# Designing a minibinder for a Rhizoctonia solani inhibitor I9 domain

Greasy side chains at this site lie among acidic residues and exposed backbone groups, so a binder has to cover nonpolar surface without stranding polar atoms. The target was the inhibitor I9 domain-containing protein of Rhizoctonia solani, possibly just one domain of it, and the binder was a helical 90-residue minibinder.

Target sequence: MKCYVVVFKESATKEEIEDYINRVQESGGKIKYDYSDLMKAMAVYVPHVSVQSFTNDPIVDSMEPDGVATTQD

Starting binder: MKEKFKELLETMKKMVKDRMEKYESKLLERMLKVIENLEKEVEAEEDEKKIIKKIDELIDAMFVVFKFFPKYNNHDELYKVRDEFKELVQ

All structures and outcomes described here were unverified predictions from a structural model. Each mutant was made from, and compared with, the parent sequence, meaning the best design up to that point. All mutations were in the binder.

## Helix 2 and its flanking contacts

The first mutant changed serine 25 to glycine, arginine 30 to glutamate, leucine 58 to methionine and phenylalanine 68 to methionine. Arg30 had lain against the target's Val7 and Met39, hydrogen-bonded to the backbone of Phe8, Met39 and Lys40, and formed salt bridges with Glu10 and Asp61. Ser25 and Leu58 had grazed target Glu64 and Leu38, respectively, while Phe68 covered Val5 and Asp66. The mutant underperformed in silico and could not be placed reliably. Charge reversal beside two target acids was a likely cause.

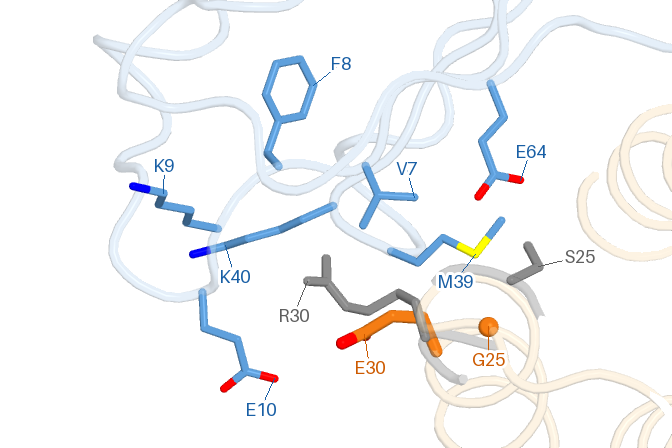
Arginine 30 to glutamate and serine 25 to glycine near target Glu10, Met39 and Glu64, with old side chains gray, new ones orange and target residues blue. The close-ups each come from a single predicted structure, whose polar contacts are dashed; the discussion ignores those that don't recur across predictions.

Serine 25 to aspartate and leucine 58 to asparagine altered the light contacts with target Glu64 and Leu38. This pair scored below the parent sequence, leaving the binding mode uncertain. Asparagine may have been too polar for Leu38's neighborhood.

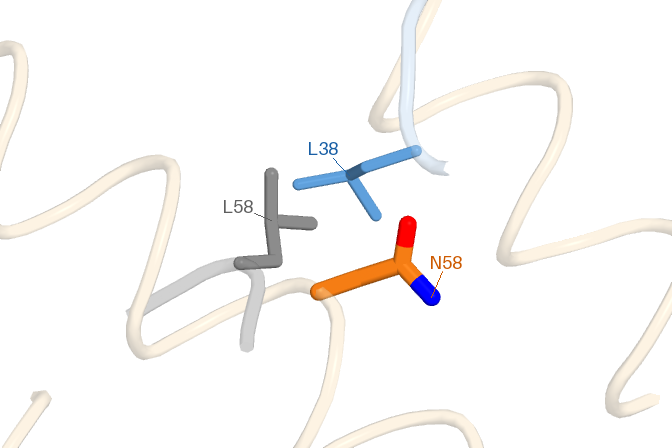
Leucine 58 to asparagine beside target Leu38, with the mutant laid onto the earlier pose.

Tyrosine 23 to phenylalanine, at a loop position skimming target Val68, came with phenylalanine 68 to leucine, over target Val5 and Asp66. The score was essentially unchanged, and the parent sequence stayed. Phe23 reached the target's Ala69 and Thr70, while Leu68 kept only Asp66, so gain and loss may have cancelled.

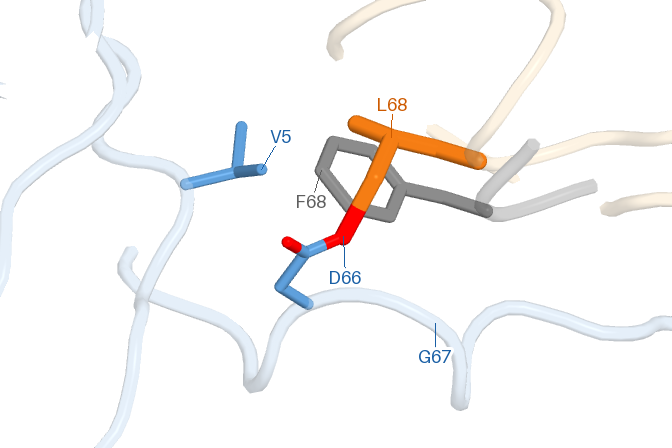
Phenylalanine 68 to leucine near target Val5, Asp66 and Gly67.

Next came serine 25 to arginine, near target Glu64, and valine 34 to phenylalanine, where valine had rested against target Met39. The combination was expected to hurt badly, and no dependable complex emerged. A phenyl ring may have been too bulky for the space beside Met39.

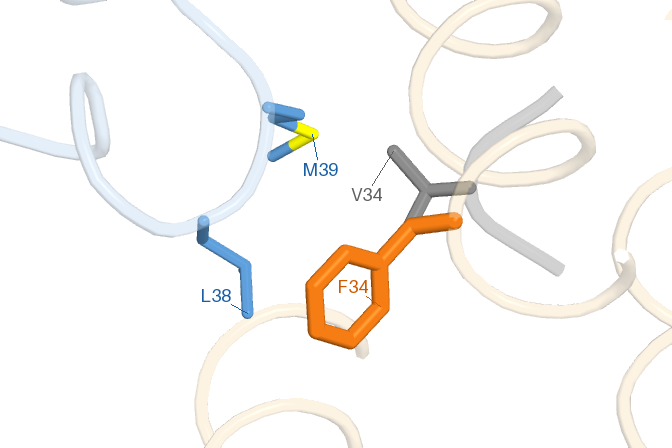
Valine 34 to phenylalanine beside target Leu38 and Met39.

One mutant combined glutamate 24 to aspartate, lysine 26 to isoleucine, leucine 58 to isoleucine and alanine 61 to valine. The old residues had, in order, brushed the target's Glu64, leaned on Ser62, brushed Leu38 and met Tyr35. It scored below the parent sequence. Ile58 sat closer to Leu38 and Val61 added Met39, but Asp24 lost contact, Ile26 only grazed Val7, and binder Arg30 lost its bond to the Lys40 backbone. The added packing apparently did not repay these losses.

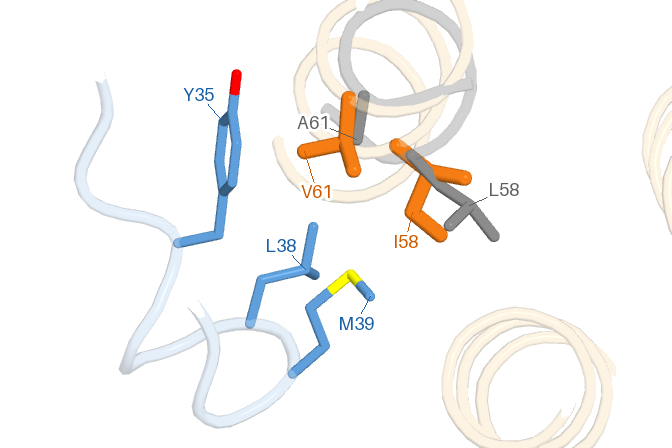
Alanine 61 to valine and leucine 58 to isoleucine against target Tyr35, Leu38 and Met39.

Arginine 30 to methionine, within the polar network around target Glu10, was paired with glutamate 57 to aspartate, which shortened a side chain touching target Leu38. The mutant underperformed in silico, with no trustworthy placement. Methionine could mimic arginine's greasy stem but not its charge or hydrogen bonds, a plausible reason.

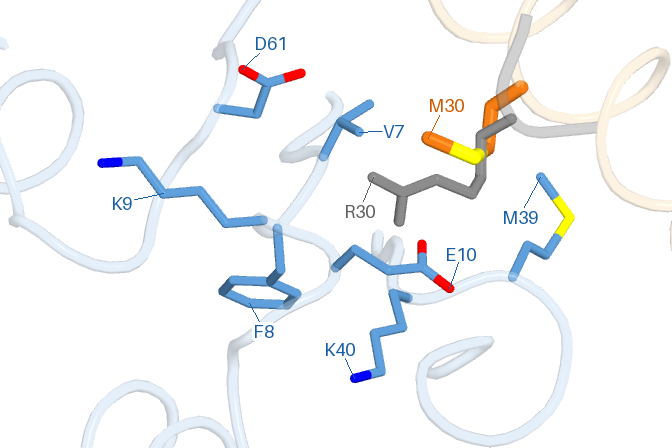
Arginine 30 to methionine among target Val7, Glu10, Met39 and Asp61.

Tyrosine 23 to leucine and lysine 26 to glutamate replaced residues next to target Val68 and Ser62, respectively. They were expected to hurt, and the model found no convincing arrangement. Glu26 may have been repelled by the target's nearby Asp61 and Glu64.

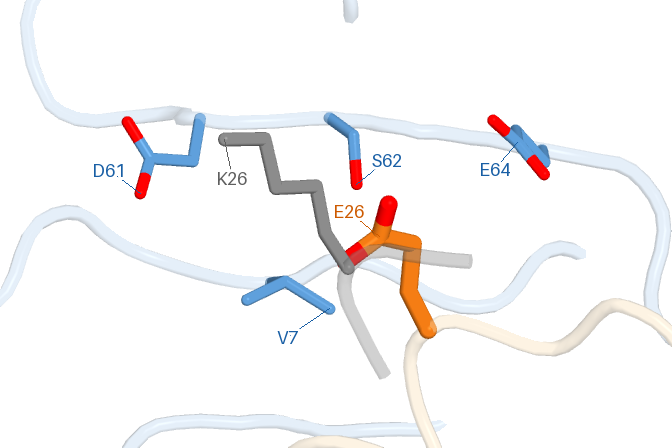
Lysine 26 to glutamate near target Asp61, Ser62 and Glu64.

## The face around target Val5, Val7 and Met39

Leucine 27, which covered all three of these target residues, was changed to valine, along with arginine 30 to isoleucine, lysine 33 to arginine and leucine 58 to alanine. Arg30 had held the target backbone, while Lys33 and Leu58 had lightly touched target Glu10 and Leu38. This mutant scored below the parent sequence and had no settled position. Smaller hydrophobes and the loss of Arg30's bonds could each have contributed.

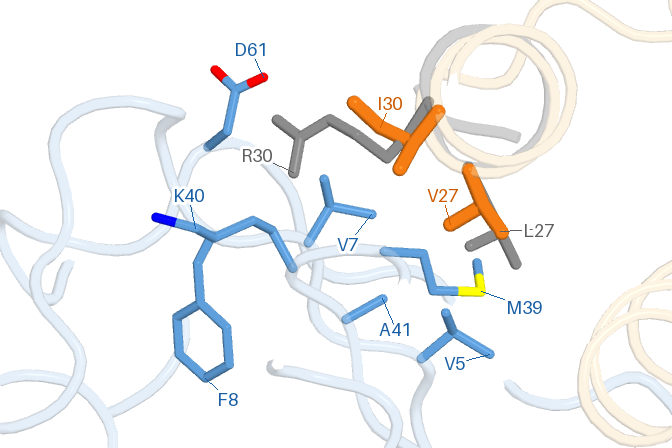
Arginine 30 to isoleucine and leucine 27 to valine over target Val5, Val7 and Met39.

Leucine 27 to phenylalanine, on that same patch, and leucine 58 to tyrosine, at the edge of target Leu38, introduced aromatic rings. They made no appreciable difference in silico and were not kept. Phe27 retained leucine's partners, Tyr58 settled against Leu38, and binder Phe68 gained a backbone hydrogen bond with target Gly67. Both positions seemed to tolerate extra bulk without profiting from it.

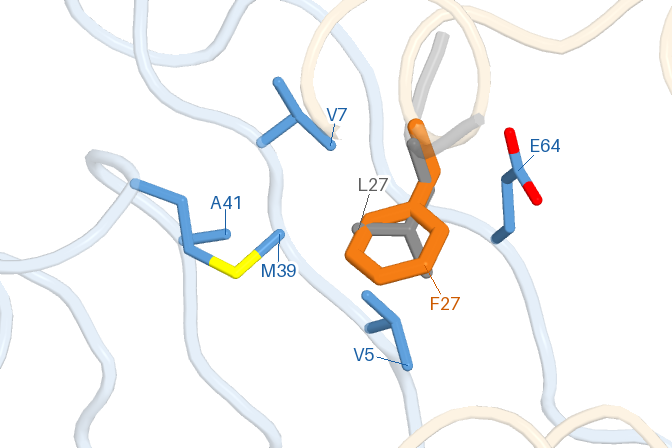
Leucine 27 to phenylalanine over target Val5, Val7 and Met39.

Another mutant carried lysine 26 to histidine, arginine 30 to methionine, valine 65 to leucine and phenylalanine 68 to leucine. On the target, Lys26 had met Ser62, Arg30 had bonded around Glu10, Val65 had skimmed Met39, and Phe68 had covered Val5 and Asp66. It scored far below the parent sequence, without a credible pose. Losing Arg30 was again a suspect, though not an isolated one.

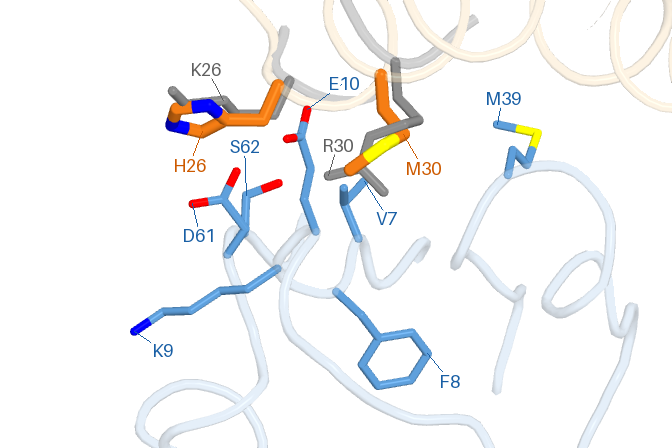
Arginine 30 to methionine and lysine 26 to histidine near target Val7, Glu10, Asp61 and Ser62.

Leucine 27 to isoleucine, over target Val5, Val7 and Met39, accompanied asparagine 37 to arginine, at a position with no lasting contact. The mutant outperformed the parent sequence in silico and replaced it. Ile27 preserved the hydrophobic contacts, and Arg37 formed a salt bridge with target Glu10. The new charge pair was a plausible contributor, though the branched isoleucine may also have fitted better.

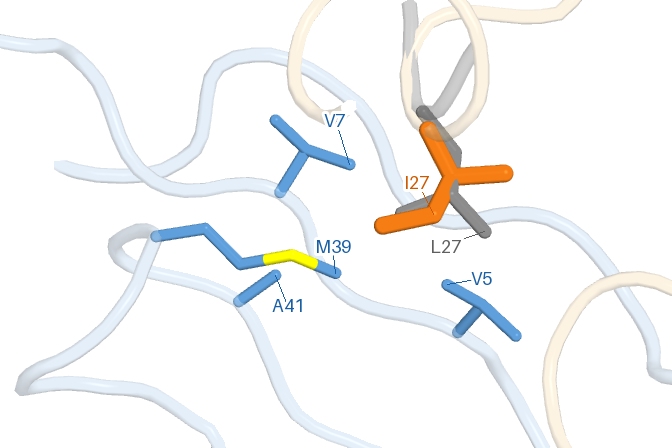
Leucine 27 to isoleucine over target Val5, Val7 and Met39.

Lysine 22 to glutamine and lysine 26 to threonine removed positive charges from residues that had grazed target Thr71 and lain along target Val7 and Ser62, respectively. This was expected to hurt. Thr26 kept Val7 and hydrogen-bonded to Ser62, but Gln22 made no stable contact, binder Val34 left target Leu38, and the Arg37 salt bridge disappeared. Less positive charge may have suited this acidic surface poorly.

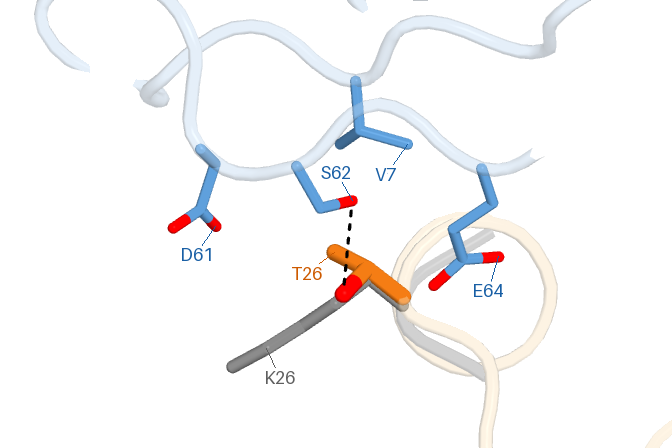
Lysine 26 to threonine near target Val7, Asp61 and Ser62.

## Contacts around target Tyr33, Tyr35 and Leu38

Valine 34 to threonine and valine 64 to asparagine put polar groups where the valines had touched the target's Leu38 and Met39, and its Tyr33 and Tyr35, respectively. The pair scored above the parent sequence and was carried forward. Thr34, shaped much like valine, kept both partners. Asn64 stayed against Tyr33 and hydrogen-bonded to Tyr35, and binder Lys26 gained a backbone hydrogen bond to target Glu64. Satisfying a polar group on the tyrosine without losing packing probably helped.

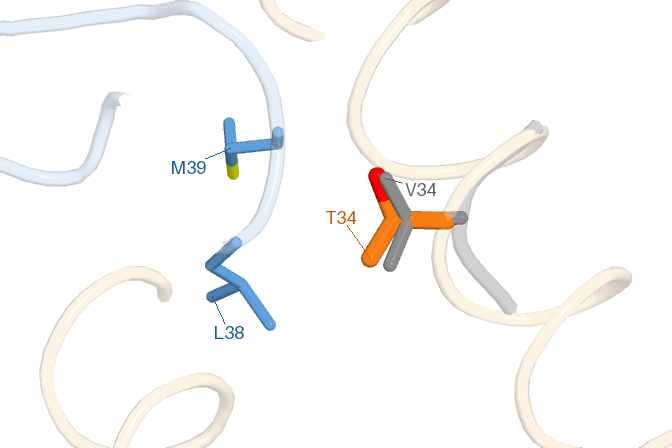
Valine 34 to threonine beside target Leu38 and Met39.

Serine 25 to aspartate and phenylalanine 68 to leucine were then combined. By now Ser25 hydrogen-bonded to target Glu64, and Phe68 touched target Val5, Asp66 and Gly67. The mutant scored level with the parent sequence, which was retained. Leu68 met the target's Cys3, Tyr33 and Asp66 and made a backbone bond with Gly67, while binder Asp60 and Phe69 gained target Tyr35 and Val5. These gains were apparently offset, as binder Asp25 and Lys26 lacked the bonds to Glu64, Glu57 left Tyr35 and Leu58 left Leu38.

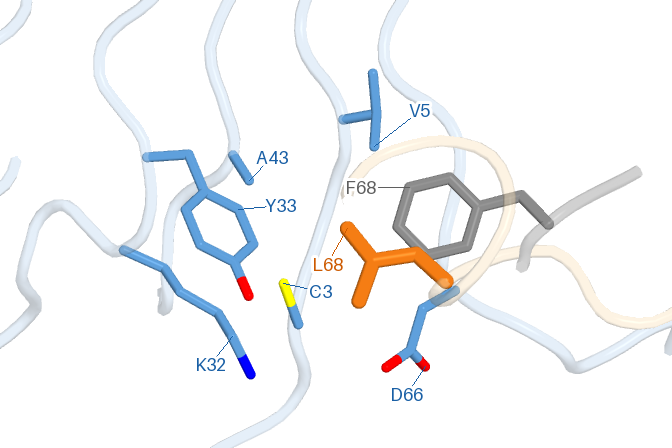
Phenylalanine 68 to leucine near target Cys3, Val5, Tyr33 and Asp66, with the old binder laid onto the new pose.

Arginine 37 to tyrosine and leucine 58 to glutamine both bordered target Leu38, which the arginine now only brushed and the leucine contacted firmly. The mutant underperformed severely in silico. Both new residues touched Leu38, but binder Arg30 lost its salt bridge with target Glu10, and binder Glu57 lost Tyr35 and Leu38. A polar amide against leucine, or the missing charge, may have unsettled the interface.

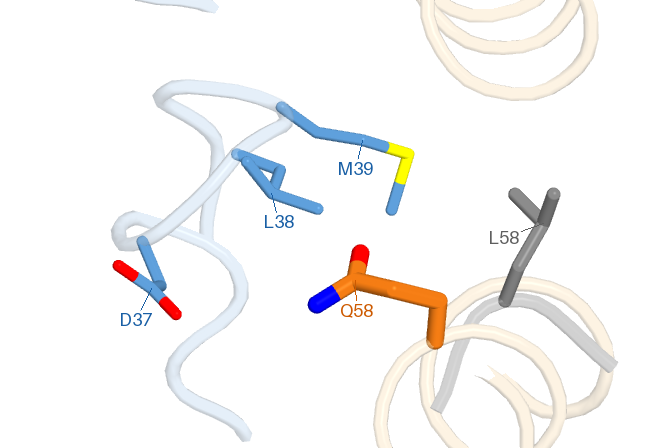
Leucine 58 to glutamine near target Asp37, Leu38 and Met39.

Arginine 30 to tyrosine and glutamate 57 to phenylalanine replaced the residue bonded to the target's backbone and Glu10, and the one lying against its Tyr35 and Leu38. A large predicted drop put this mutant below the parent sequence, and its placement was unreliable. Tyrosine probably could not reproduce arginine's spread of hydrogen bonds, and Phe57 may have added crowding.

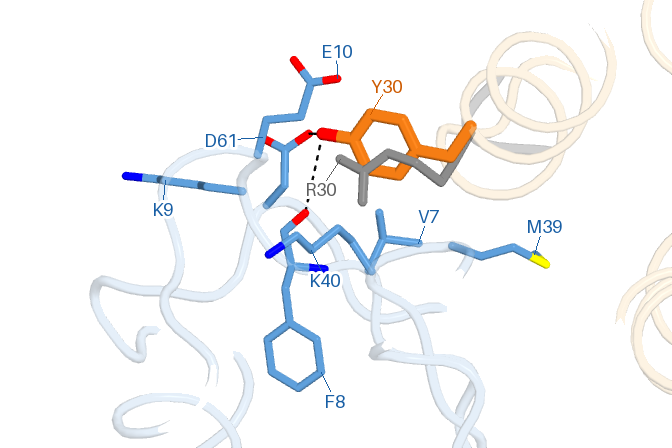
Arginine 30 to tyrosine among target Val7, Phe8, Glu10 and Met39.

Threonine 34 to asparagine, against target Leu38 and Met39, came with lysine 54 to histidine, at the fringe of Leu38. Together they were expected to hurt. Asn34 kept its partners and bonded to the Leu38 backbone, and His54 moved against Leu38, but binder Lys26 and Glu57 lost target Glu64 and Tyr35, respectively. Position 34 may have preferred a compact, branched shape to an extra hydrogen bond.

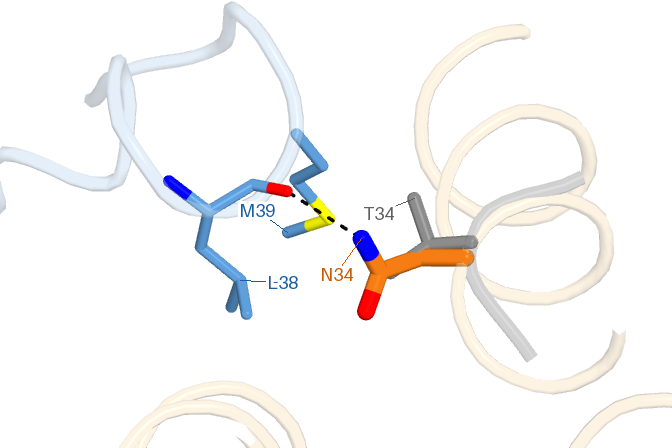
Threonine 34 to asparagine beside target Leu38 and Met39.

## Helix 3 and the following loop

Glutamate 57 to threonine, phenylalanine 68 to leucine, phenylalanine 69 to leucine and asparagine 73 to glycine were made together. Glu57 had touched the target's Tyr35 and Leu38, Phe68 its Val5, Asp66 and Gly67, and Phe69 only the edge of Glu64, while Asn73 had no regular partner. The mutant scored far above the parent sequence and took its place.

Thr57 kept its contacts and Gly73 remained free. Leu68 fitted among target Cys3, Val5, Tyr33 and Asp66 with a backbone bond to Gly67, and Leu69 lay against Val5 and Glu64. Binder Asp60 gained a backbone bond to Tyr35, Pro70 met Gly67, and Lys71 formed a salt bridge with Glu64. Binder Ser25 and Lys26 gave up their bonds to Glu64, and Met31 left Met39. The leucines may have let the loop sit closer, but Leu68 had brought no gain in earlier combinations, so no single mutation could be credited.

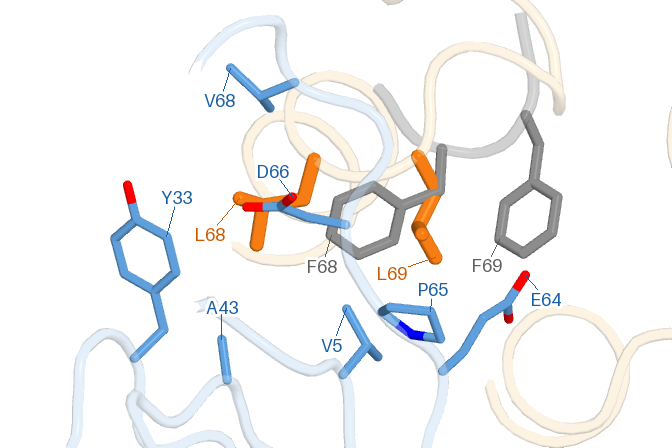
Phenylalanine 68 to leucine and phenylalanine 69 to leucine near target Val5, Tyr33, Glu64 and Asp66, with the old binder laid onto the new pose.

## What the target asked of a binder

That last mutant was the best overall, scoring far above the starting design with a confidently predicted interface. It carried the new residues Ile27, Thr34, Arg37, Thr57, Asn64, Leu68, Leu69 and Gly73.

Final binder: MKEKFKELLETMKKMVKDRMEKYESKILERMLKTIERLEKEVEAEEDEKKIIKKIDTLIDAMFNVFKLLPKYGNHDELYKVRDEFKELVQ

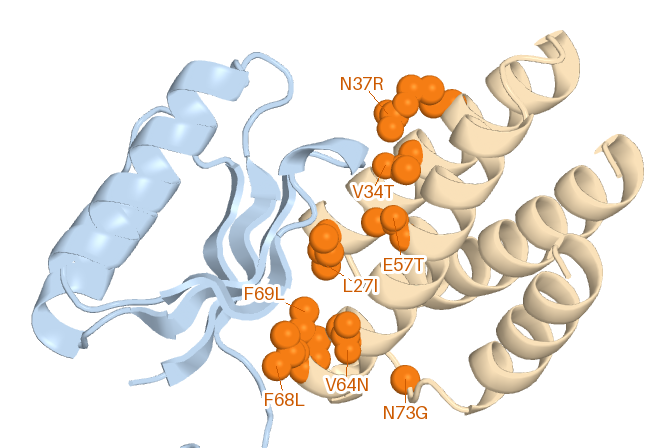
The final complex, with the target pale blue, the binder pale orange and side chains that differ from the start as orange spheres.

On helix 2, the predictions favored Arg30 bonded to the target backbone at Phe8, Met39 and Lys40. Every mutant lacking it fared worse, although it was never changed alone. They also favored a hydrophobe at 27 over target Val5 and Val7, a small branched residue at 34 against Leu38 and Met39, and basic side chains at 26, 33 and 37. In the final model, binder Lys33 supplied the salt bridge to Glu10, while Arg37 bonded to the Leu38 backbone.

On helix 3 and its loop, the predictions favored a compact residue at 57 and a hydrophobe at 58 beside target Leu38, hydrogen-bonding residues at 60 and 64 facing the target's tyrosines, and leucines at 68 and 69 over Val5, with binder Lys71 pairing with Glu64. With the caution that all mutations came in groups, they argued against replacing Arg30 or Lys26, putting a ring at 34, or placing a polar amide at 58.